Tuning a minibinder against a Vibrionaceae protein

The target is the chromosome replication initiation inhibitor protein from Vibrionaceae.

Target sequence: MTNQEHVRPVSMSIATNADSLATWLLPALDKVMKSRQVELNLVIYGESRTLDKLKNGEVVGAISLEPQPITGCSAEYLGQMEYLCVASPEFYQKYFAKGVTPRSLIKAPAVSYDQYDELHNKFLWDYFAVPRDKVINHTVGSSEAFVRLALSGAAYCLIPRLQIISELESGALINMTPDFMLSYPIFWHHWQLETGVLLEISEAITAYAKSVLPQ

Starting binder: DREIRREIREIARRIAVLLRNLRVVLFNLKNSGDDDDDDDRDEDEYFARQLRRNIPRLERRFIRLARQLQ

Modelled complex:
């Protein structure tokens, strides 16, 4: 069956962060990705650059911590991304048997996304007054690798609760600080006037995120 | 108002955790003079100073936010 005009799906980019991509975003986009109506490019940008990409038209939408929309866009609250500081039981016994304290945190190796991982640095500072330069810190540019390193007993790290539900339930990872967690709102930023597949994407993201993220 | 109340609860949690850590650090300093690791004592003195500096700043922010609700 010859087709004199090939209909290529519309290519479009979405800005995201690594933690959303590793947890809820791909399930949210499942129907869209299977529809053959779009060709998606899911790109991780630094938080400071994410909304500039939406402003200049490089992405059709952005997942961001910023609550304020840019002109011509909406920012829809998706929910709270909750993070736990975790380690394997063996790692915890080795470094934290006498408690999670400023001193034990600087002796135990950590892992974070990179040297600019604000979440990890804020955990240390806000709750322990530990500056990041006192911590032995591996860097790995993959949140899935975090889980592997924590499971292997190589490091402690901050991981989204959603990413490790089964590991927490089995006890393969333990929450080092059960009396508090870090929680950050995340927002879907998109153009205000959406129709067609753009509206479908926005509805898929917002409906799924609200169904799985704490509000 | 709901966002302010959420921030107040978070700041209160942070103050409680920081105060707990200050108590641990001060306990260690009081009880460390005999079996000394000089690096451990220096570290605990550093953390005591950081905690004593940071906690009052956070308490003042808590009071400011609480006044905004009244």
């Amino acid at each position: 069956m010859t087709n004199q005009e090939h209909v290529r799906p519309v290519s479009m980019s979405i800005a995201t962060n690594a933690d959303s991509l590793a947890t809820w975003l791909l399930p949210a986009l499942d129907k869209v990705m299977k529809s053959r109506q779009v060709e998606l490019n899911l790109v991780i940008y630094g938080e400071s650059r994410t909304l500039d990409k939406l402003k200049n038209g490089e992405v059709v939408g952005a997942i961001s911590l910023e609550p304020q929309p840019i002109t011509g866009c909406s920012a829809e609250y998706l929910g709270q991304m909750e993070y736990l500081c975790v380690a394997s039981p063996e790692f915890y016994q080795k470094y934290f048997a006498k408690g999670v304290t400023p001193r034990s945190l600087i002796k135990a190796p950590a892992v974070s996304y990179d040297q600019y991982d604000e979440l990890h640095n804020k955990f240390l500072w806000d709750y322990f007054a530990v500056p990041r330069d006192k911590v032995i810190n591996h860097t790995v540019g993959s949140s899935e690798a975090f889980v592997r390193l924590a499971l292997s007993g190589a490091a402690y790290c901050l991981i989204p609760r959603l990413q490790i539900i089964s590991e927490l339930e089995s006890g393969a990872l333990i929450n080092m600080t059960p009396d508090f967690m870090l929680s950050y709102p995340i927002f879907w930023h998109h153009w205000q006037l959406e129709t067609g597949v753009l509206l479908e994407i926005s509805e898929a993201i917002t409906a799924y995120a609200k169904s799985v993220l704490p509000q | 108002d709901r966002e302010i109340r959420r921030e107040i609860r978070e700041i209160a949690r942070r103050i409680a955790v920081l105060l707990r850590n200050l108590r641990v650090v001060l306990f260690n300093l009081k009880n460390s003079g005999d079996d000394d690791d000089d690096d451990d004592r220096d570290e605990d003195e550093y953390f005591a100073r950081q905690l004593r500096r940071n906690i009052p700043r956070l308490e003042r922010r808590f009071i400011r936010l609480a006044r905004q609700l009244q």

Every structure and binding outcome here is a computed prediction, and none has been measured in an experiment.

1. We begin with L51F. Leu51, on the binder's second helix, rests against the target's Ala129. Should this mutation be adopted, the target is predicted to be held more weakly. The ring also reaches the target's Pro102 and Phe128, but binder Asn21 loses Pro102, so the extra bulk may crowd a neighbor. Leucine stays.

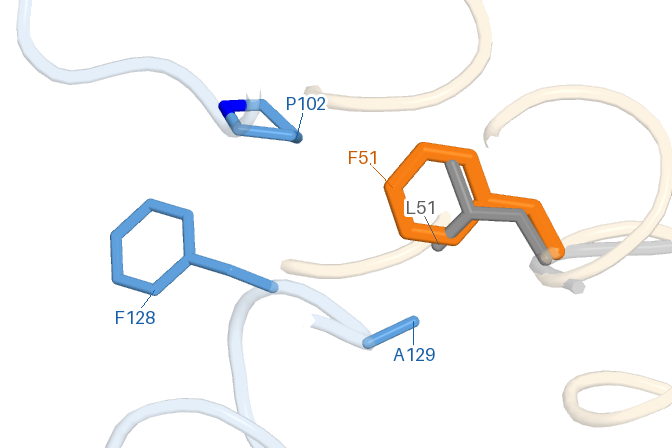
L51F beside target Pro102, Phe128 and Ala129, with the old side chain gray, the new one orange and target residues blue. These views use one predicted model apiece and draw its polar contacts as dashes; a bond that most other predictions lack is treated as absent in the text.

2. Next comes E3R/L58K. Neither Glu3, on the first helix, nor Leu58, on the second, has a steady target contact. With this pair on the binder, predicted binding goes up, and it becomes the working design. Arg3 finds no lasting partner, while Lys58 forms a salt bridge with the target's Asp126. That charge pairing is the likelier cause, though it is not tested alone.

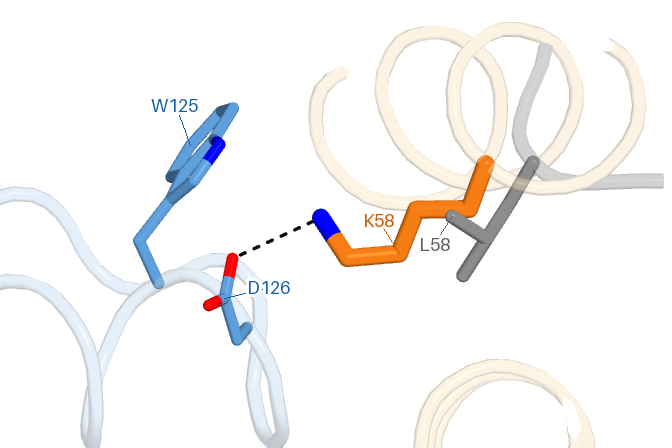
L58K with target Trp125 and Asp126.

3. Now N21D/Y46F. Binder Asn21 lies against the target's Pro102 and Phe128 and hydrogen-bonds to its Tyr127 backbone; binder Tyr46 touches target Pro131 and Lys134. In terms of predicted binding, this is a large step backward. Both replacements keep their packing, but the hydrogen bond goes. Placing a negative charge among nonpolar groups may be costly, although the missing tyrosine hydroxyl could also matter.

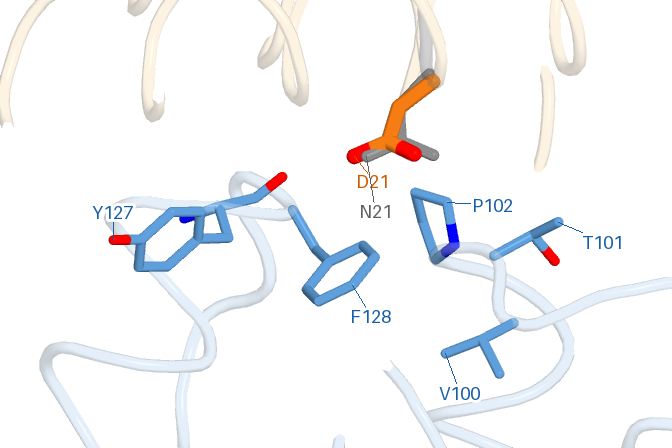
N21D with target Pro102, Tyr127 and Phe128.

4. Take F47D. Phe47, on the second helix, nestles against the target's Pro102, Ile106 and Val130. With aspartate here, the modelled binder grips far worse, and no reliable bound arrangement emerges. A small, charged side chain is probably a poor cover for this hydrophobic patch.

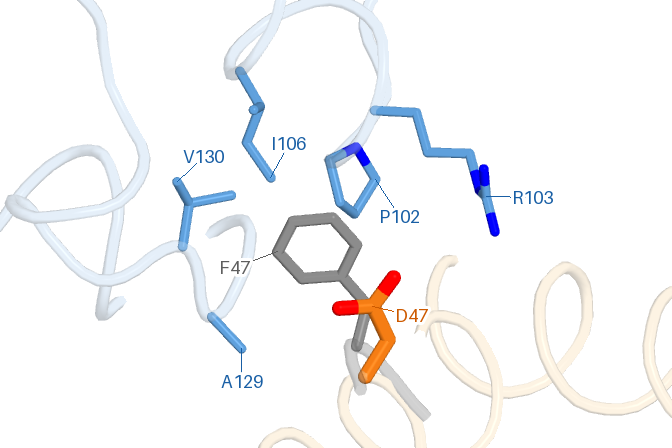
F47D with target Pro102, Ile106 and Val130.

5. L18H changes a first-helix leucine that lies along the target from Asp126 to Ala129. Think of it as a predicted downgrade. Histidine hydrogen-bonds to the target's Tyr127 backbone but packs only against that residue, and binder Asn21 loses its own bond there. Broad nonpolar contact seems more valuable at this position.

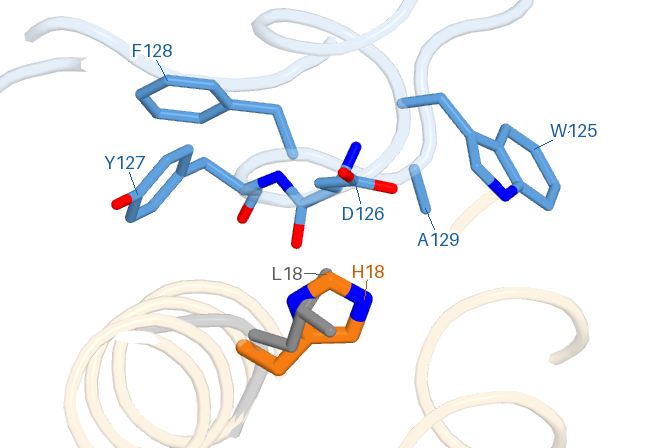
L18H with target Asp126, Tyr127, Phe128 and Ala129.

6. Next door is V17T. Binder Val17 touches the target's Tyr127 and Phe180. Should it become threonine, the hold is expected to be much weaker. Thr17 keeps Tyr127 but loses Phe180. Trading a methyl for a hydroxyl may sacrifice packing with no hydrogen bond in return, though that hardly explains so large a drop.

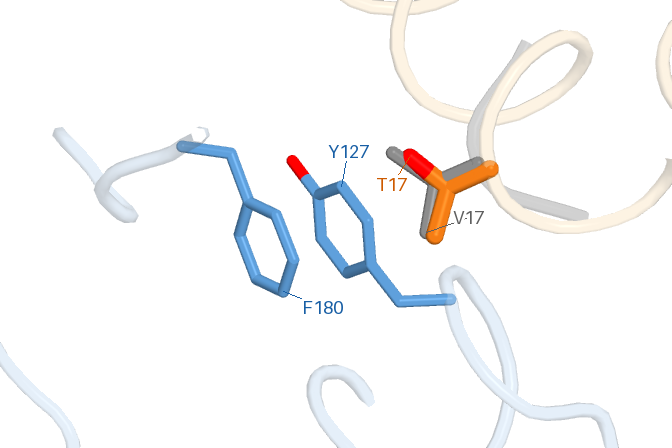
V17T with target Tyr127 and Phe180.

7. We turn to E43T. Glu43, on the second helix, touches the target's Ile106 and forms a salt bridge with its Lys107. With threonine on the binder, computed binding rises, and the working design takes the mutation. Thr43 gives up both contacts and leans on target Arg103. The salt bridge is evidently dispensable, but the contacts leave the gain unexplained.

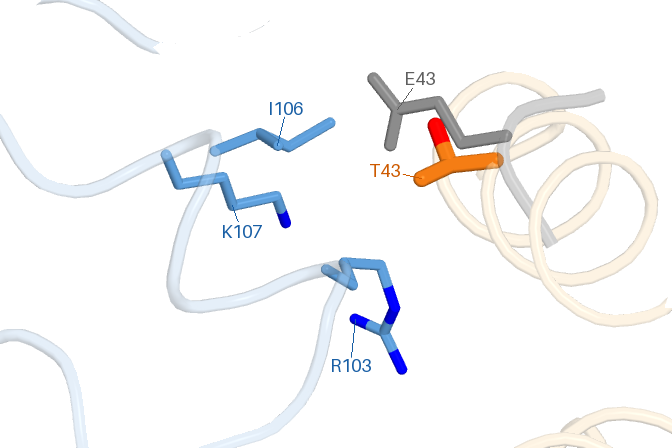
E43T with target Arg103, Ile106 and Lys107.

8. Now R3N/V17A. Binder Arg3 only grazes the target's Pro67 and Gln68, while Val17 sits against its Tyr127 and Phe180. For predicted binding, this is a step backward. Asn3 merely brushes target Phe187. Ala17 keeps both aromatic partners, but binder Arg13 loses target Asp179 and Phe180. That loosening may matter, though we cannot assign it to either mutation.

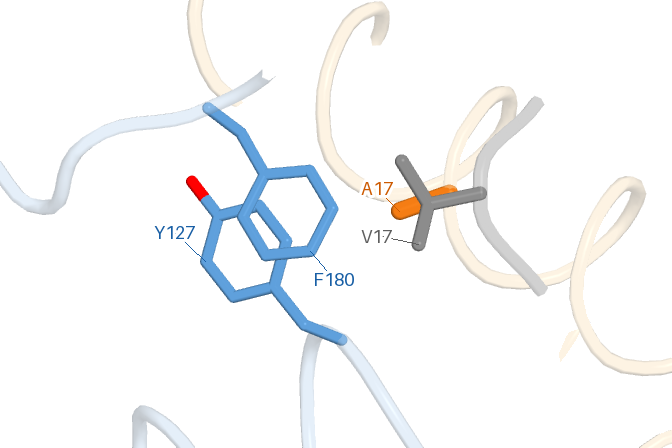
V17A with target Tyr127 and Phe180.

9. In R20K/Q50F, binder Arg20 starts with a salt bridge to the target's Asp179, and Gln50 skims its Trp125 and Ala129. With these mutations, the predicted grip is far worse, and the binder cannot be placed with confidence. Lysine may pair less well than arginine, or the new ring may not fit.

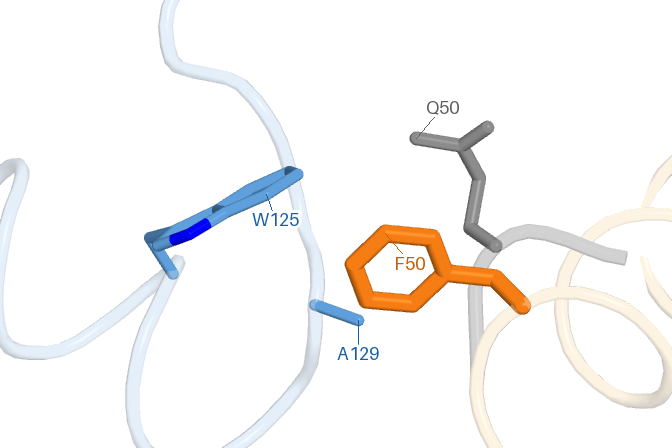
Q50F with target Trp125 and Ala129.

10. V17Q returns to the binder valine against the target's Tyr127 and Phe180. Think of this as a downgrade to modelled binding. Glutamine touches both rings but makes no hydrogen bond, and binder Arg13 again loses target Asp179 and Phe180. The longer side chain may disturb its neighbor without adding anything.

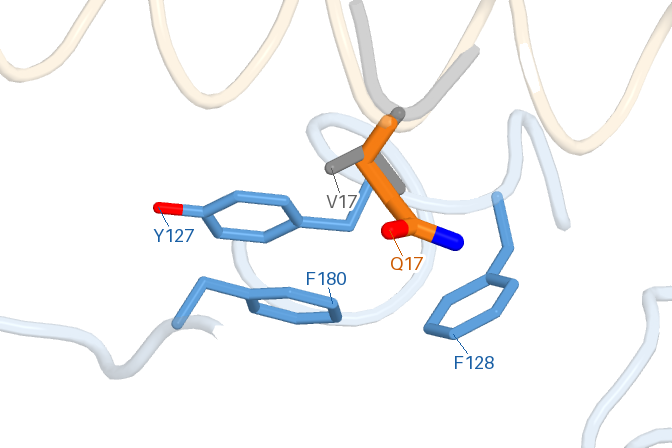
V17Q with target Tyr127, Phe128 and Phe180.

11. Consider D44W. Asp44, on the second helix, lies against the target's Arg103 in a salt bridge. Should tryptophan replace it, the target is predicted to be held far more weakly. No convincing complex forms, plausibly because a bulky, neutral ring replaces a compact partner for the arginine.

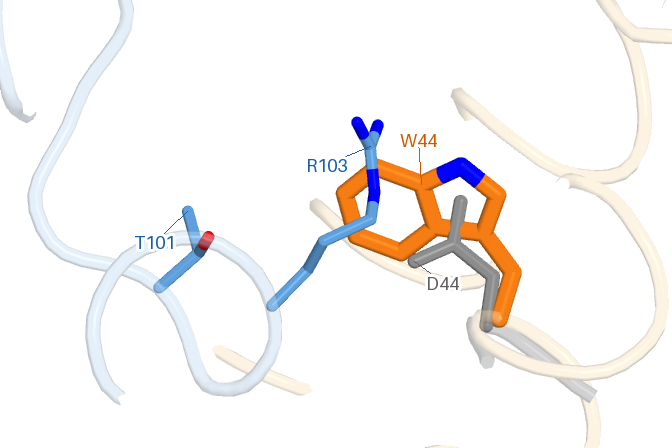
D44W laid onto the earlier design's pose, with target Thr101 and Arg103.

12. Next is V17S/N54E. Binder Val17 touches the target's Tyr127 and Phe180; Asn54, on the second helix, packs against target Trp125 and hydrogen-bonds to its backbone. With both on the binder, predicted binding is about flat, so neither is kept. Ser17 loses Phe180 but bonds to the Tyr127 backbone. Glu54 bonds to Trp125 but brings negative charge close to target Asp126. Gains and losses may cancel.

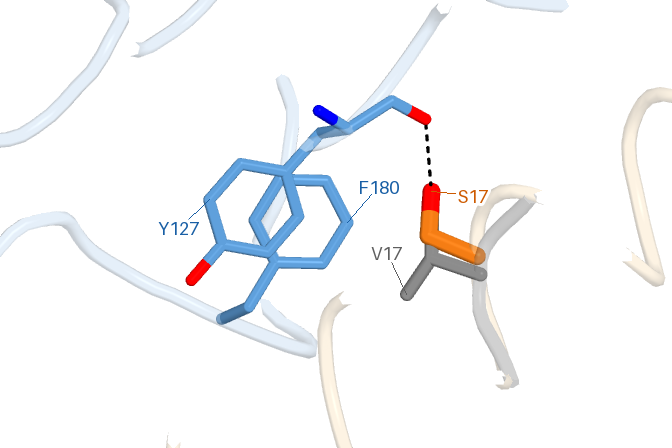
V17S with target Tyr127 and Phe180.

13. Now E10I/D40Y. Binder Glu10 hardly reaches the target's Tyr127 and Met181, while Asp40 forms salt bridges with its Arg103 and Lys107. In terms of expected binding, this is neither a gain nor a loss, and the working design stands. Ile10 remains marginal. Tyr40 lies against both basic side chains, so packing may partly replace charge pairing.

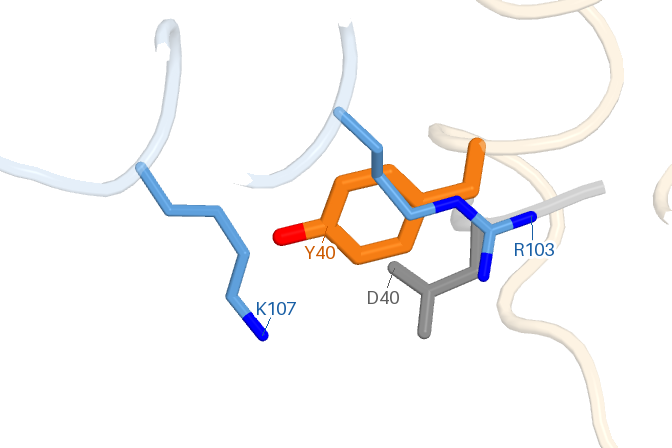
D40Y with target Arg103 and Lys107.

14. R13F/R20Q changes two first-helix arginines. Arg13 hydrogen-bonds to the target's Asp179 backbone and touches its Phe180; Arg20 pairs with the Asp179 charge. With this combination, the modelled binder grips far worse and has no dependable placement. Removing both positive charges near that aspartate is a plausible cause, though their shares are unknown.

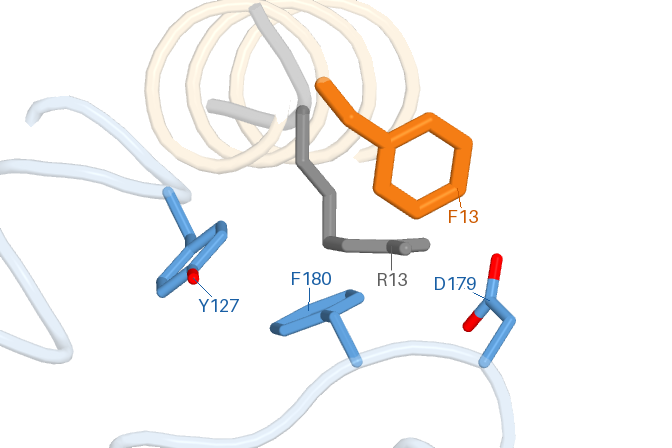
R13F laid onto the earlier design's pose, with target Tyr127, Asp179 and Phe180.

15. V25A shortens a first-helix valine that touches the target's Pro102. Think of it as a large predicted downgrade. Alanine has no steady target contact, and binder Arg13 loses its bond to the target's Asp179 backbone. The valine may help seat the whole helix.

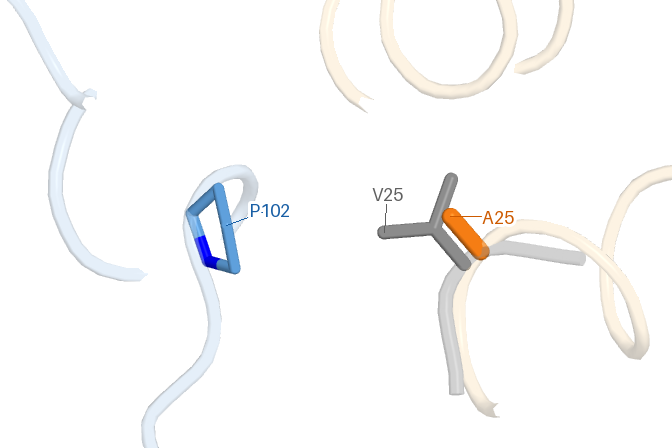
V25A with target Pro102.

16. L51Y revisits the binder leucine on the target's Ala129. Should it be adopted, we expect a weaker hold. Tyrosine adds target Pro102 and Phe128, including a backbone hydrogen bond to the latter, but binder Arg13, Leu18 and Asn54 all lose contacts. As with phenylalanine, a ring here seems to unsettle the surrounding fit.

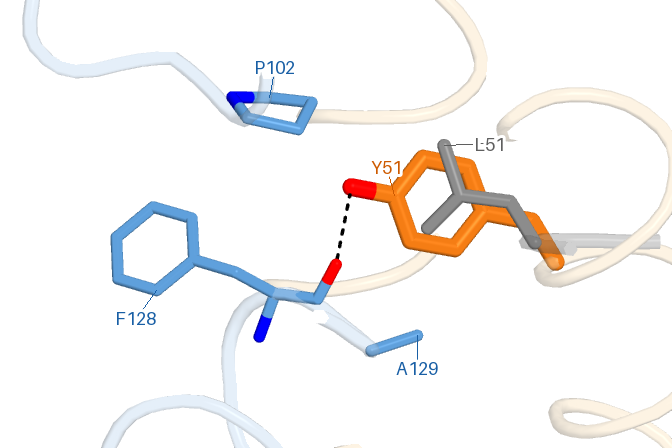
L51Y with target Pro102, Phe128 and Ala129.

17. Take R14Q. Binder Arg14 packs against the target's Asp126 and Tyr127 and forms a salt bridge with Asp126, but sits near the positive target Lys122. With glutamine on the binder, predicted binding goes up, and we carry it forward. Gln14 keeps the packing without the charge. Relief of the repulsion probably outweighs the lost salt bridge, especially with binder Lys58 already serving Asp126.

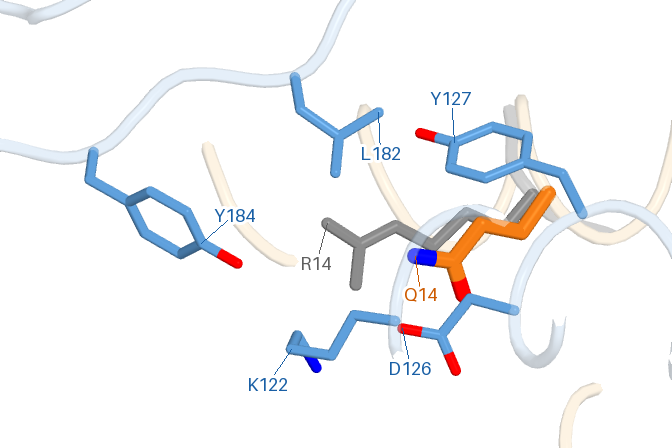
R14Q with target Lys122, Asp126 and Tyr127.

18. Now V17N/N54R. Binder Val17 touches the target's Tyr127 and Phe180, and Asn54 rests on its Trp125. In terms of computed binding, this improves on the working design and is kept. Asn17 hydrogen-bonds to the Tyr127 backbone, as binder Asn21 lets go of it, and packs against target Phe128 and Phe180. Arg54 touches target Trp125 and Ala129 and forms a salt bridge with Asp126. Binder Glu10 also pairs with target Lys122. Either mutation, or both, could supply the gain.

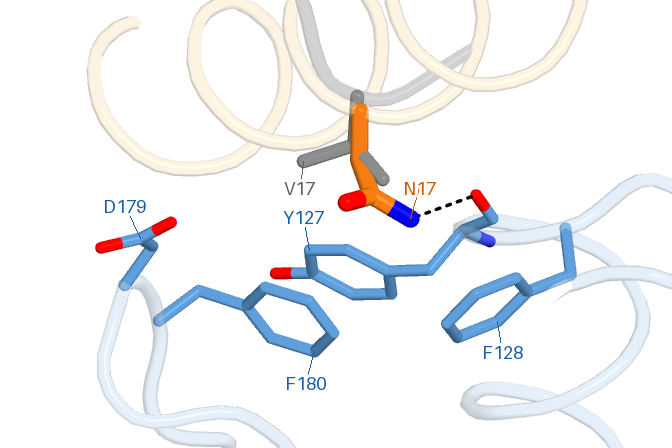
V17N with target Tyr127, Phe128 and Phe180.

The best design carries E3R/R14Q/V17N/E43T/N54R/L58K. It is predicted to bind far better than the starting binder, with a confidently modelled interface.

Final binder: DRRIRREIREIARQIANLLRNLRVVLFNLKNSGDDDDDDDRDTDEYFARQLRRRIPRKERRFIRLARQLQ

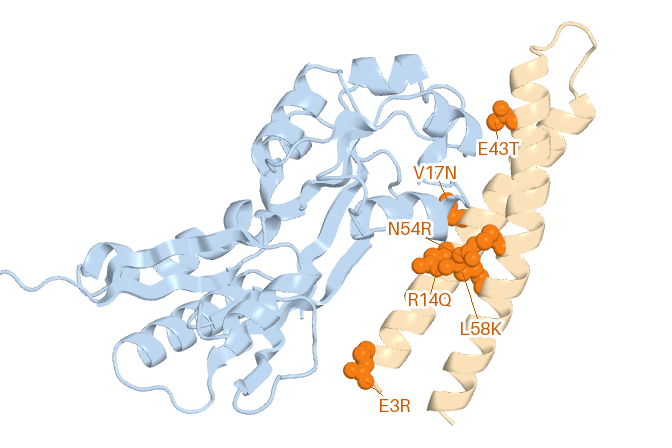
The whole final complex, with the target pale blue, the binder pale orange and side chains that differ from the start as orange spheres.

So what does this target want? The predictions favor nonpolar packing around its Pro102 and its stretch from Tyr127 to Val130, supplied by binder Leu18, Val25, Phe47 and Leu51. They disfavor histidine at 18, alanine at 25, aspartate at 47 and aromatic rings at 51. Binder position 21 is probably best left neutral. Position 17 is subtler: threonine and glutamine fare worse than valine, while asparagine, which both bonds to the target backbone and reaches Phe180, succeeds in the model alongside Arg54.

Around that core, the predictions favor matching local charge. Binder Arg54 and Lys58 face target Asp126, and binder Asp44 faces target Arg103, where tryptophan is a poor substitute. Near target Lys122, a neutral binder Gln14 is preferred to arginine. Binder Arg13 and Arg20 look worth keeping, although they were changed only in pairs of mutations. Not every salt bridge is needed: binder position 40 tolerates tyrosine in the pair tested, and position 43 does better in the predictions with threonine.